# Antibody design review: a UspA family universal stress protein

A strand-borne tryptophan is the landmark of this site, offering its broad indole ring beside a helix rich in charged residues. The target is a nucleotide-binding universal stress protein of the UspA family, from Actinomycetota, and the binder is an antibody Fv.

Target sequence: MNEQEHPGPIVVGIDGSVRSVEALRWAADMARLTGAEVHAVTAWEVPVTIMLVPSYTEADYAREARAVLDRAVAEVQESAADVKIEKHLVQQRPALVLGERAENAQMLVLGSHGRGDLPGMHLGSTASYCVHHAPCPVVVVRGRPA

Starting design: VH: EVKLEESGGGLVQPGGSMKLSCAASGFPFSDASMDWVRQSPEKGLEWVAEISGKQFNGAIHYAESVKGRFTVSRDDSKSSVYLQMNSLRAEDTGIYYCSGPKFYYWGQGTLVTVSA VL: QVVLTQSPGIMSASPGEKVTITCSASSSVTEMYWFQQKPGTSPKLWIYSTSKLASGVPARFRGSGSGTSYSLTISRMEAEDAATYYCQQDESEEITFGGGTKLEIK

This is the structural model for those sequences.
Amino acid sequence: MNEQEHPGPIVVGIDGSVRSVEALRWAADMARLTGAEVHAVTAWEVPVTIMLVPSYTEADYAREARAVLDRAVAEVQESAADVKIEKHLVQQRPALVLGERAENAQMLVLGSHGRGDLPGMHLGSTASYCVHHAPCPVVVVRGRPA
Amino acid sequence: EVKLEESGGGLVQPGGSMKLSCAASGFPFSDASMDWVRQSPEKGLEWVAEISGKQFNGAIHYAESVKGRFTVSRDDSKSSVYLQMNSLRAEDTGIYYCSGPKFYYWGQGTLVTVSA
Amino acid sequence: QVVLTQSPGIMSASPGEKVTITCSASSSVTEMYWFQQKPGTSPKLWIYSTSKLASGVPARFRGSGSGTSYSLTISRMEAEDAATYYCQQDESEEITFGGGTKLEIK
């Protein structure tokens, strides 16, 4: 008798943008249908330039990243209590973290843009990289026009 | 030297609106989170709002007491953070401080008085 | 949200006395921050990450604690230490401050 294989997780990139929260909500809806877990991933780095502020530390950045992730998950979990959402906070460039986690993921879900992306781009830089390189299906969630 | 300068405070009637500004210098503003904190005799120091730096796409978080009425924003090209306050109430009266990066530096504050 | 309760609300100390101000959190936090404020001025960061002194803070100040119980200690009170001290946490959904402890010189 063969054991039933679990579906891989749905991996979602959370970067503080409204579109990344929308992506998480979409992923939670999909996870409900497929029985998958959701892995909400926030990547963070210490910008070299901010190190010129002596009291502003690596721990401060980690707490900011955690707050971003916690708030996004809390917002979505209100309407998705039946979905297991694991939080993952990783000190690394977003594209590298997401690429690594995509290796065992059912799919990778991203927002189309972060606020730091250049005007006029069709996809944000992280989303564009993942679409070209991820070893799993990639879903890019677009916001609705205002 | 880090400098934070708040402006825009004054007297306003209940239900009115007011916009506060904070000009920052002396640190890499676009990479830093910025906060608004207010102070009154009745409530002491009360955190109002936070807006993150570029890495987190200017993610915003509000105190429950101001959610839906206040809007925080930033303009990195001007090294400035703003607080748009609408539907003002008497309990919003206080000295409003701009603080950042995070709570490490504080401006001198600007007084907001909401009075009939 | 995490409620921070400072004790005492007001106290006096003579020069040279040891002063301890406490901050109790309604649920566990990993770090505590302290601010000093004198009348007519804005708050100043005094102690960060529970025990680290901000720039220019005299060595007679010490921060300590963990979980729900934190304290600020002055080993020997000086007149310039008279001020209001606030604790602050930033781990919960809302950032919160304690109600303050007014420290007076006697």

All structures and effects on binding here are computed predictions, presumably reasonable guesses but not measurements. Binder residues carry HC (heavy chain) or LC (light chain), and unprefixed residues are the target's. Numbering is sequential along each chain.

In the starting model, HC CDR2 meets that tryptophan, Trp44, and the loop around Asp15. HC CDR1 lies against Pro47, Thr49 and Ile50, HC CDR3 covers the stretch from Val53 to Asp60, and the light chain engages Arg63. Each candidate is made from the running best, initially this design, and compared with it.

## The Trp44 patch and the Val53–Tyr56 loop

HC Ser33→Gly + HC Phe56→Leu is predicted to weaken binding sharply. HC Ser33 only grazes Tyr56 and Glu64, whereas the HC Phe56 ring rests against Trp44, Glu64, Ala65 and Val68. The candidate cannot be placed reliably on the target. Leucine may cover this patch less well than a flat ring, though the pair alone cannot establish that.

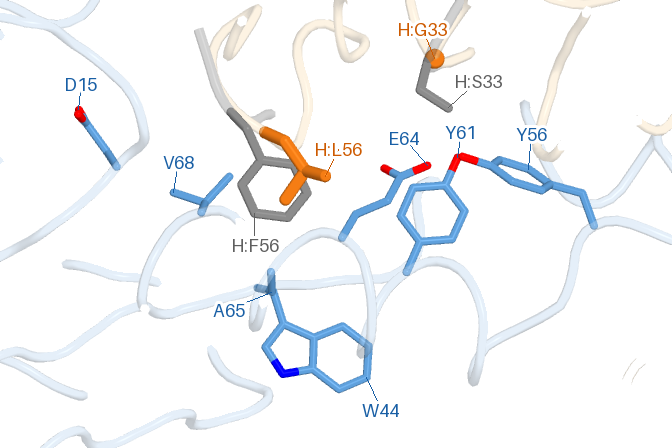
HC Ser33→Gly + HC Phe56→Leu laid onto the earlier pose, with old side chains gray, new ones orange, and target residues including Trp44, Glu64 and Val68 blue. Dashes in these pictures mark polar contacts in a single prediction; only those that persist from model to model count as bonds in the text.

On its own, HC Ser33→Gly is predicted to leave binding about the same, and it is not kept. Glycine still brushes Glu64, and HC Glu50 gains a salt bridge to Arg71. The serine seems dispensable, which points to the leucine, alone or in combination, as the previous candidate's problem.

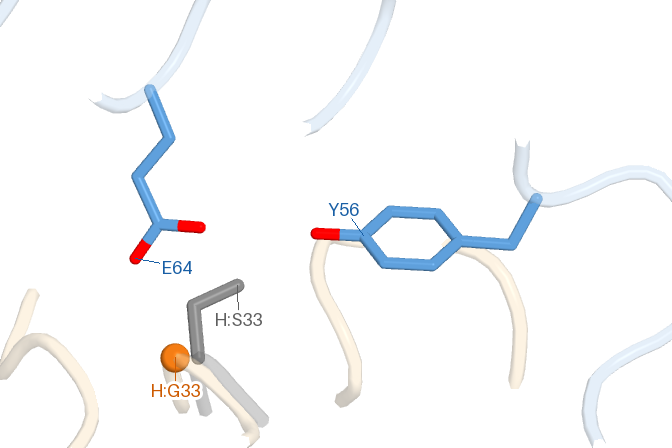
HC Ser33→Gly beside Tyr56 and Glu64.

With HC Phe27→Gly + HC Pro101→Tyr + LC Glu31→Trp, binding is predicted to weaken greatly. In the running best, HC Phe27 has no stable target contact, HC Pro101 sits against Val53 and Tyr56, and LC Glu31 pairs with Arg63. No dependable complex emerges, so lost loop support, crowding and a missing charge all remain possible causes.

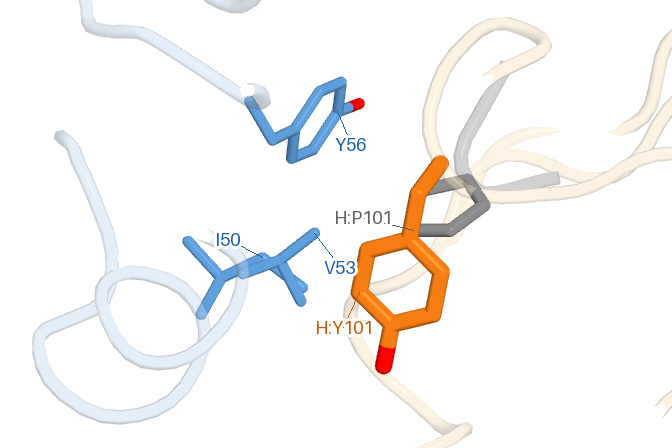
HC Pro101→Tyr laid onto the earlier pose, near Ile50, Val53 and Tyr56.

## Polar contacts at Asp15, Arg63 and Thr49

HC Asn57→Gly + HC Pro101→Gln is predicted to weaken binding severely. HC Asn57 hydrogen-bonds to the Asp15 side chain and the backbones of Asp15 and Arg115. Glycine removes its amide, while glutamine puts a flexible polar group where proline met Val53 and Tyr56. Either could matter, and the candidate's placement is too uncertain to tell.

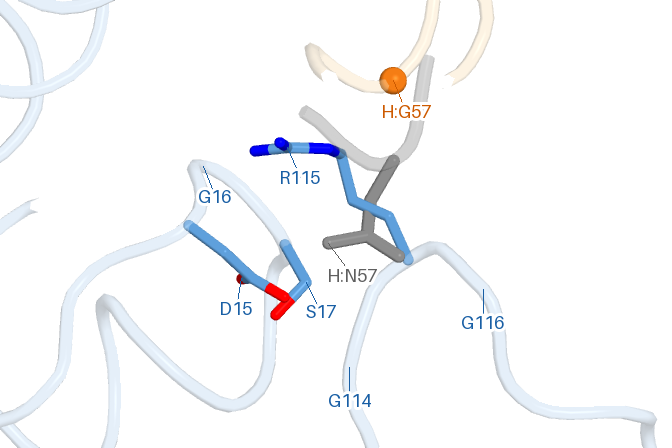
HC Asn57→Gly with Asp15, Gly16, Ser17 and Arg115.

The candidate HC Asn57→Gly + LC Glu31→Ser is predicted to weaken binding. The glycine only skims Asp15 and Arg115, while Arg63 loses both its salt bridge to LC Glu31 and its hydrogen bond to LC Tyr33. Gains elsewhere, including a hydrogen bond from HC His61 to Arg71, apparently do not compensate. The milder loss suggests that HC Gln101 added to the previous one.

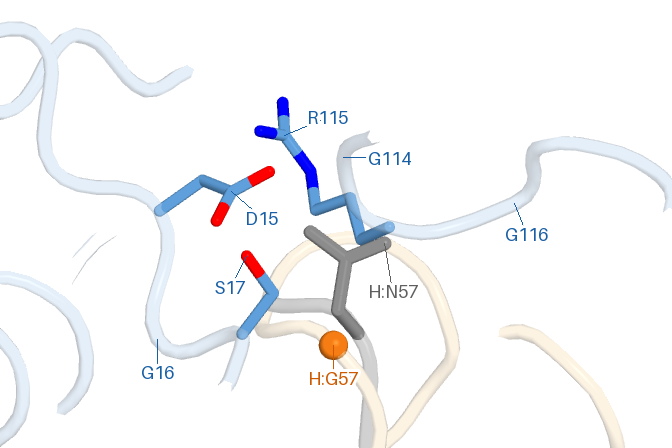
HC Asn57→Gly near the Asp15–Ser17 and Gly114–Gly116 segments.

For HC Phe56→Glu + HC Asn57→Pro, the prediction is much weaker binding. There is no trustworthy structure to inspect. Plausibly, a carboxylate suits the greasy Trp44 and Val68 surface poorly and repels Glu64, while proline removes hydrogen-bonding groups and constrains the loop.

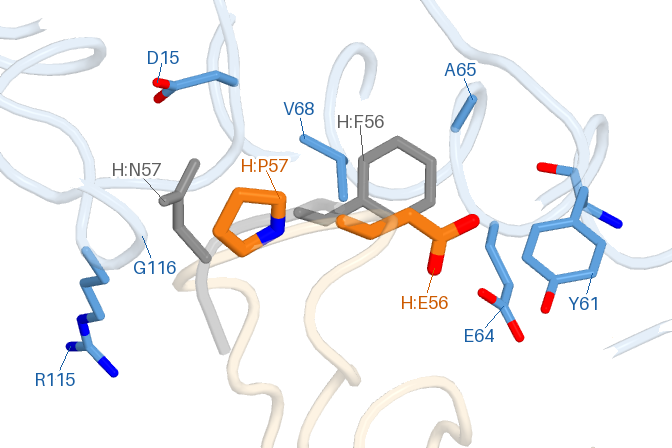
HC Phe56→Glu + HC Asn57→Pro laid onto the earlier pose, with Asp15, Glu64, Val68 and Arg115.

Combining HC Asn57→Gly + LC Asp90→Arg is predicted to weaken binding. The glycine holds no lasting contact, and LC position 90 trades its salt bridge with Arg63 for a hydrogen bond to the Ser55 backbone. The antibody shifts, perhaps because like charges would otherwise meet. HC Glu50 now pairs with Arg63, but HC Pro28 leaves Thr49 and Ile50, and HC Asp31 leaves Pro47.

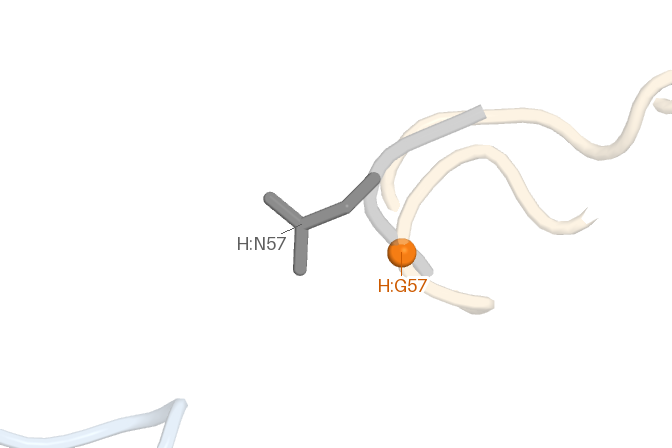
HC Asn57→Gly with the old binder laid onto the new pose and no target residue near enough to draw.

HC Asp31→Glu + HC Asn57→Gly is predicted to weaken binding by a wide margin, and yields no reliable placement. HC Asp31 fits against Pro47 and Ile50 and hydrogen-bonds to Thr49 and, through its backbone, Tyr61. Since some candidates with the same glycine fare less badly, glutamate's extra methylene may spoil a close fit despite preserving the charge. The starting design remains the running best.

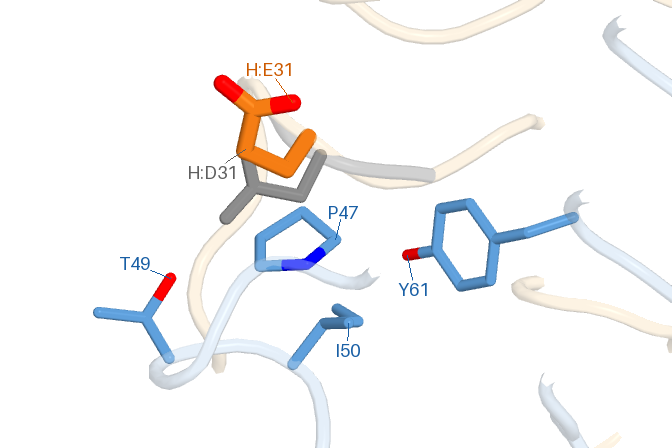
HC Asp31→Glu among Pro47, Thr49, Ile50 and Tyr61.

## Around Ser55

HC Pro101→Ala + HC Tyr104→Asn is predicted to strengthen binding, and it becomes the running best. Alanine keeps the contact with Tyr56. Asparagine lies against Val53 and Ser55, giving up the tyrosine's hydrogen bonds to Asp60 and the Ser55 backbone. Meanwhile HC Ser33 gains a hydrogen bond to Tyr56, and HC Lys102 reaches Glu64. Smaller side chains may let the loop settle better, but neither mutation can be credited separately.

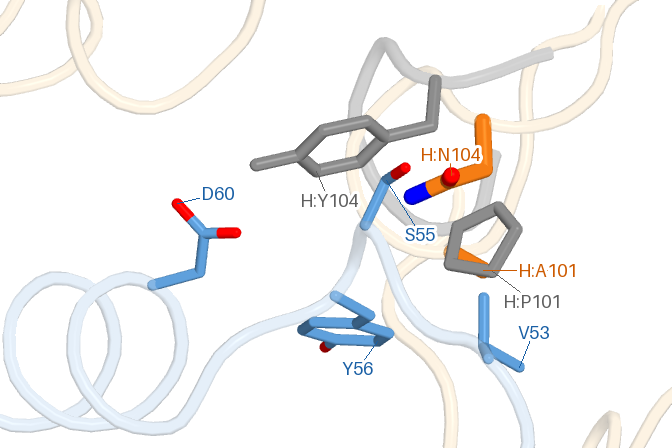
HC Pro101→Ala + HC Tyr104→Asn with Val53, Ser55, Tyr56 and Asp60.

The framework mutation LC Tyr48→Arg is predicted to weaken binding and is set aside. The tyrosine leans on Ser55 and Thr57, whereas the arginine finds no steady partner. The antibody moves, and HC CDR1 loses contacts with Pro47 and Thr49. In this background, the ring may help hold the binder's orientation.

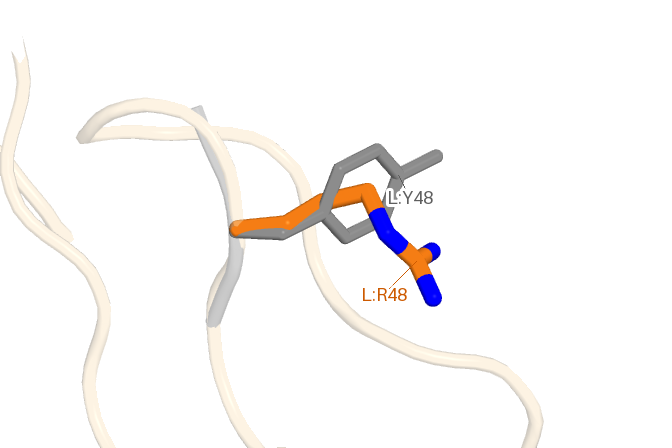
LC Tyr48→Arg with the old binder laid onto the new pose and no target residue within drawing range.

## HC CDR2 and its neighbours

Predicted binding is essentially unchanged by HC Asn57→Ser, so asparagine stays. Serine preserves the hydrogen bonds to the side chain and backbone of Asp15 and touches Ser17 and Arg115, although HC Lys102 loses Glu64. A small polar side chain appears sufficient here. Glycine offers no such group, but it is never tested alone.

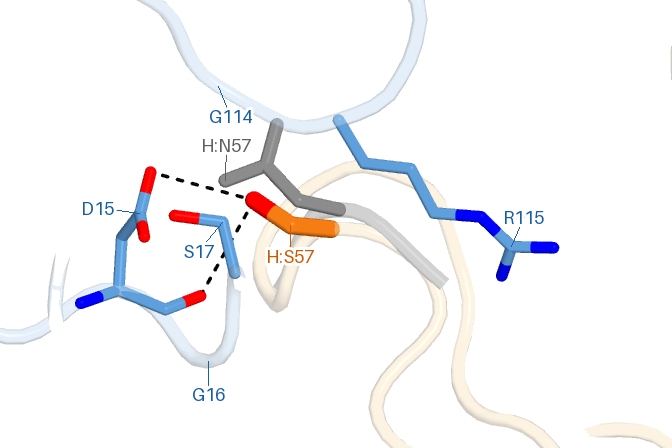
HC Asn57→Ser beside Asp15, Ser17 and Arg115.

HC Ser33→Val + HC Phe56→Lys + HC Ala101→Met is predicted to weaken binding drastically, leaving no credible bound arrangement. Valine lacks the hydroxyl that bonds to Tyr56, methionine adds bulk beside that same residue, and lysine replaces the ring on Trp44 with a charged chain. The causes cannot be separated, though the result matches the other candidates that replace HC Phe56.

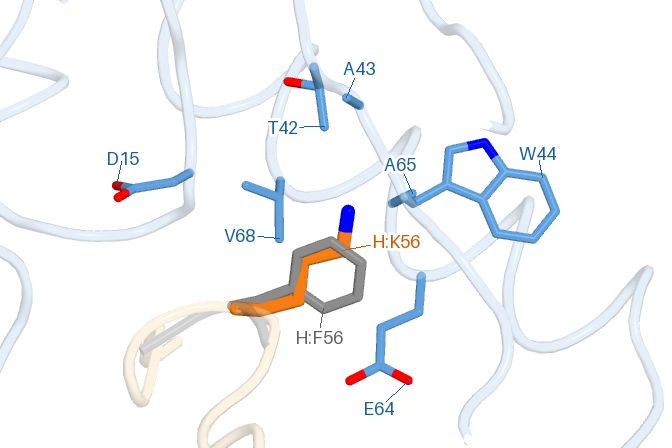
HC Phe56→Lys laid onto the earlier pose, with Trp44, Glu64, Ala65 and Val68.

HC Gln55→Met is predicted to make little difference to binding and is not carried forward. Methionine stays on Trp44 and exchanges a hydrogen bond to the Glu45 backbone for packing against Glu45 and Tyr61. HC Ser52 also gains a hydrogen bond to Glu64. The trade appears roughly even.

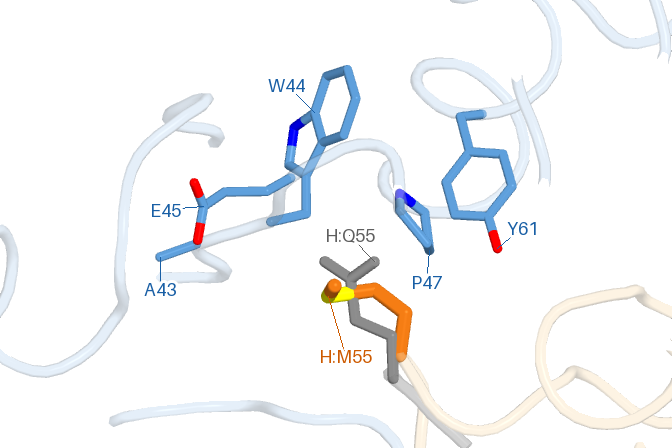
HC Gln55→Met next to Trp44, Glu45 and Tyr61.

## From Ser55 to the Glu64 helix

With HC Gly53→Ser + LC Tyr48→Arg + LC Ser49→Leu, predicted binding holds about level, and the running best stands. HC Ser53 hydrogen-bonds to Glu64, where glycine had no steady contact. LC Arg48 only brushes the tyrosine's partners, Ser55 and Thr57, and LC position 49 moves its faint contact from Thr57 to Ala59. HC Glu50 gains a salt bridge to Arg71, but contacts with Trp44, Ile50 and Tyr56 are lost, perhaps cancelling the gains.

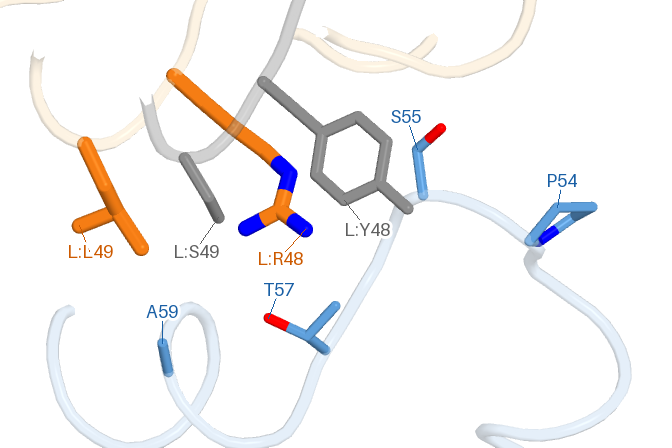
LC Tyr48→Arg + LC Ser49→Leu with Pro54, Ser55, Thr57 and Ala59.

HC Glu50→Trp + LC Thr30→Ser + LC Tyr48→Arg is predicted to strengthen binding, and all three mutations enter the running best. HC Trp50 rests on Glu64, where the glutamate had no steady contact. LC Arg48 touches and hydrogen-bonds to Ser55, while LC Ser30 grazes Arg63 much as threonine did. The gain comes although HC Lys102 leaves Glu64 and approaches the like-charged Arg63. A broad ring replacing an acid near Glu64 is a plausible contributor, but no candidate isolates it.

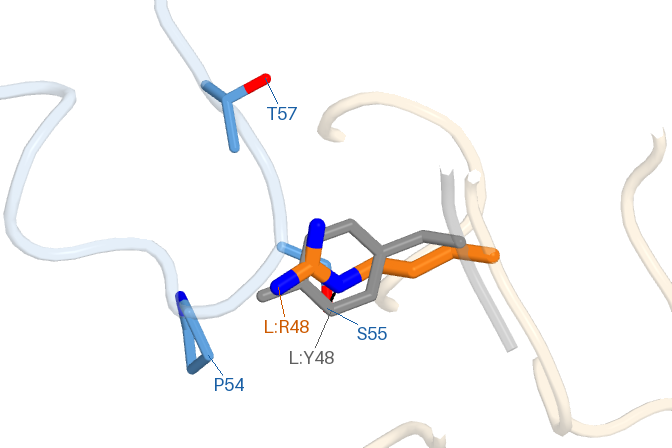
LC Tyr48→Arg beside Pro54, Ser55 and Thr57.

Adding LC Ser49→Leu is predicted to strengthen binding, and this candidate becomes the running best. Serine had no stable contact, whereas leucine reaches Ala59 and Asp60. Around it, LC Arg48 settles against Asp60, HC Lys102 returns to Glu64, and HC Trp50 gains a hydrogen bond to Glu64. Leucine probably fills a gap against the helix. Its fit seems to depend on the surrounding residues, since it hardly reaches Ala59 in the earlier combination.

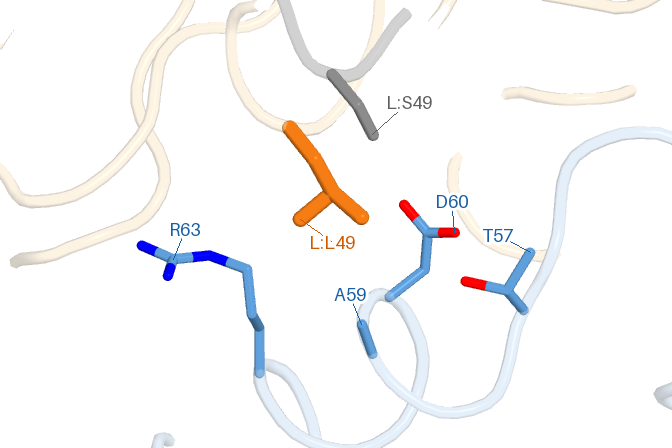
LC Ser49→Leu with Thr57, Ala59, Asp60 and Arg63.

## The whole interface

The best design overall carries HC Glu50→Trp + HC Pro101→Ala + HC Tyr104→Asn + LC Thr30→Ser + LC Tyr48→Arg + LC Ser49→Leu. It is predicted to bind far more strongly than the starting design, and its interface is modelled with confidence.

Final design: VH: EVKLEESGGGLVQPGGSMKLSCAASGFPFSDASMDWVRQSPEKGLEWVAWISGKQFNGAIHYAESVKGRFTVSRDDSKSSVYLQMNSLRAEDTGIYYCSGAKFNYWGQGTLVTVSA VL: QVVLTQSPGIMSASPGEKVTITCSASSSVSEMYWFQQKPGTSPKLWIRLTSKLASGVPARFRGSGSGTSYSLTISRMEAEDAATYYCQQDESEEITFGGGTKLEIK

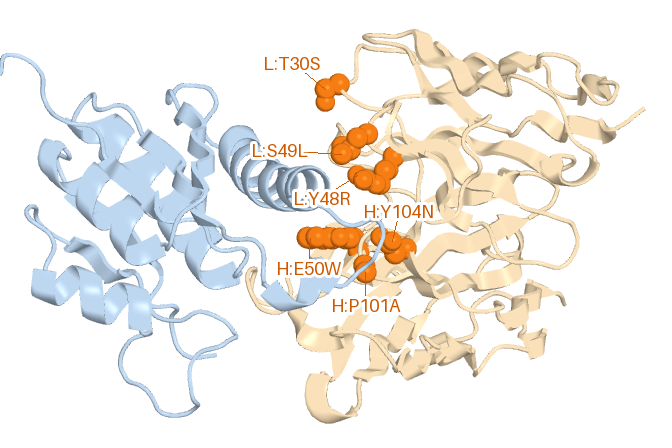
The whole final complex, with the target pale blue, the binder pale orange and side chains that differ from the start as orange spheres.

On the heavy chain, the predictions favor aromatic coverage of Trp44 and the neighbouring helix: HC Phe56 against Trp44, Tyr61, Ala65 and Val68, and HC Trp50 against Glu64 and Val68. Short polar side chains flank this patch, with HC Asp31 at Thr49 and asparagine or serine at HC position 57 for Asp15. HC position 55 accepts glutamine or methionine. Along the Val53–Tyr56 loop, the compact pair HC Ala101 and HC Asn104 is preferred.

On the light chain, they favor acids around Arg63, supplied by LC Glu31, LC Asp90 and LC Glu91, and a hydrophobic LC Leu49 against Ala59 and Asp60. LC Arg48 ends up with a salt bridge to Asp60 and a hydrogen bond to Thr57, but it should travel with its companion mutations, because alone it is predicted to weaken binding.

The predictions disfavor candidates that remove the ring at HC position 56, put glycine at HC position 57, lengthen HC Asp31, place a large side chain at HC position 101, or strip acids from around Arg63. Each of these warnings rests on combined mutations, and the best supported is to keep HC Phe56 on Trp44.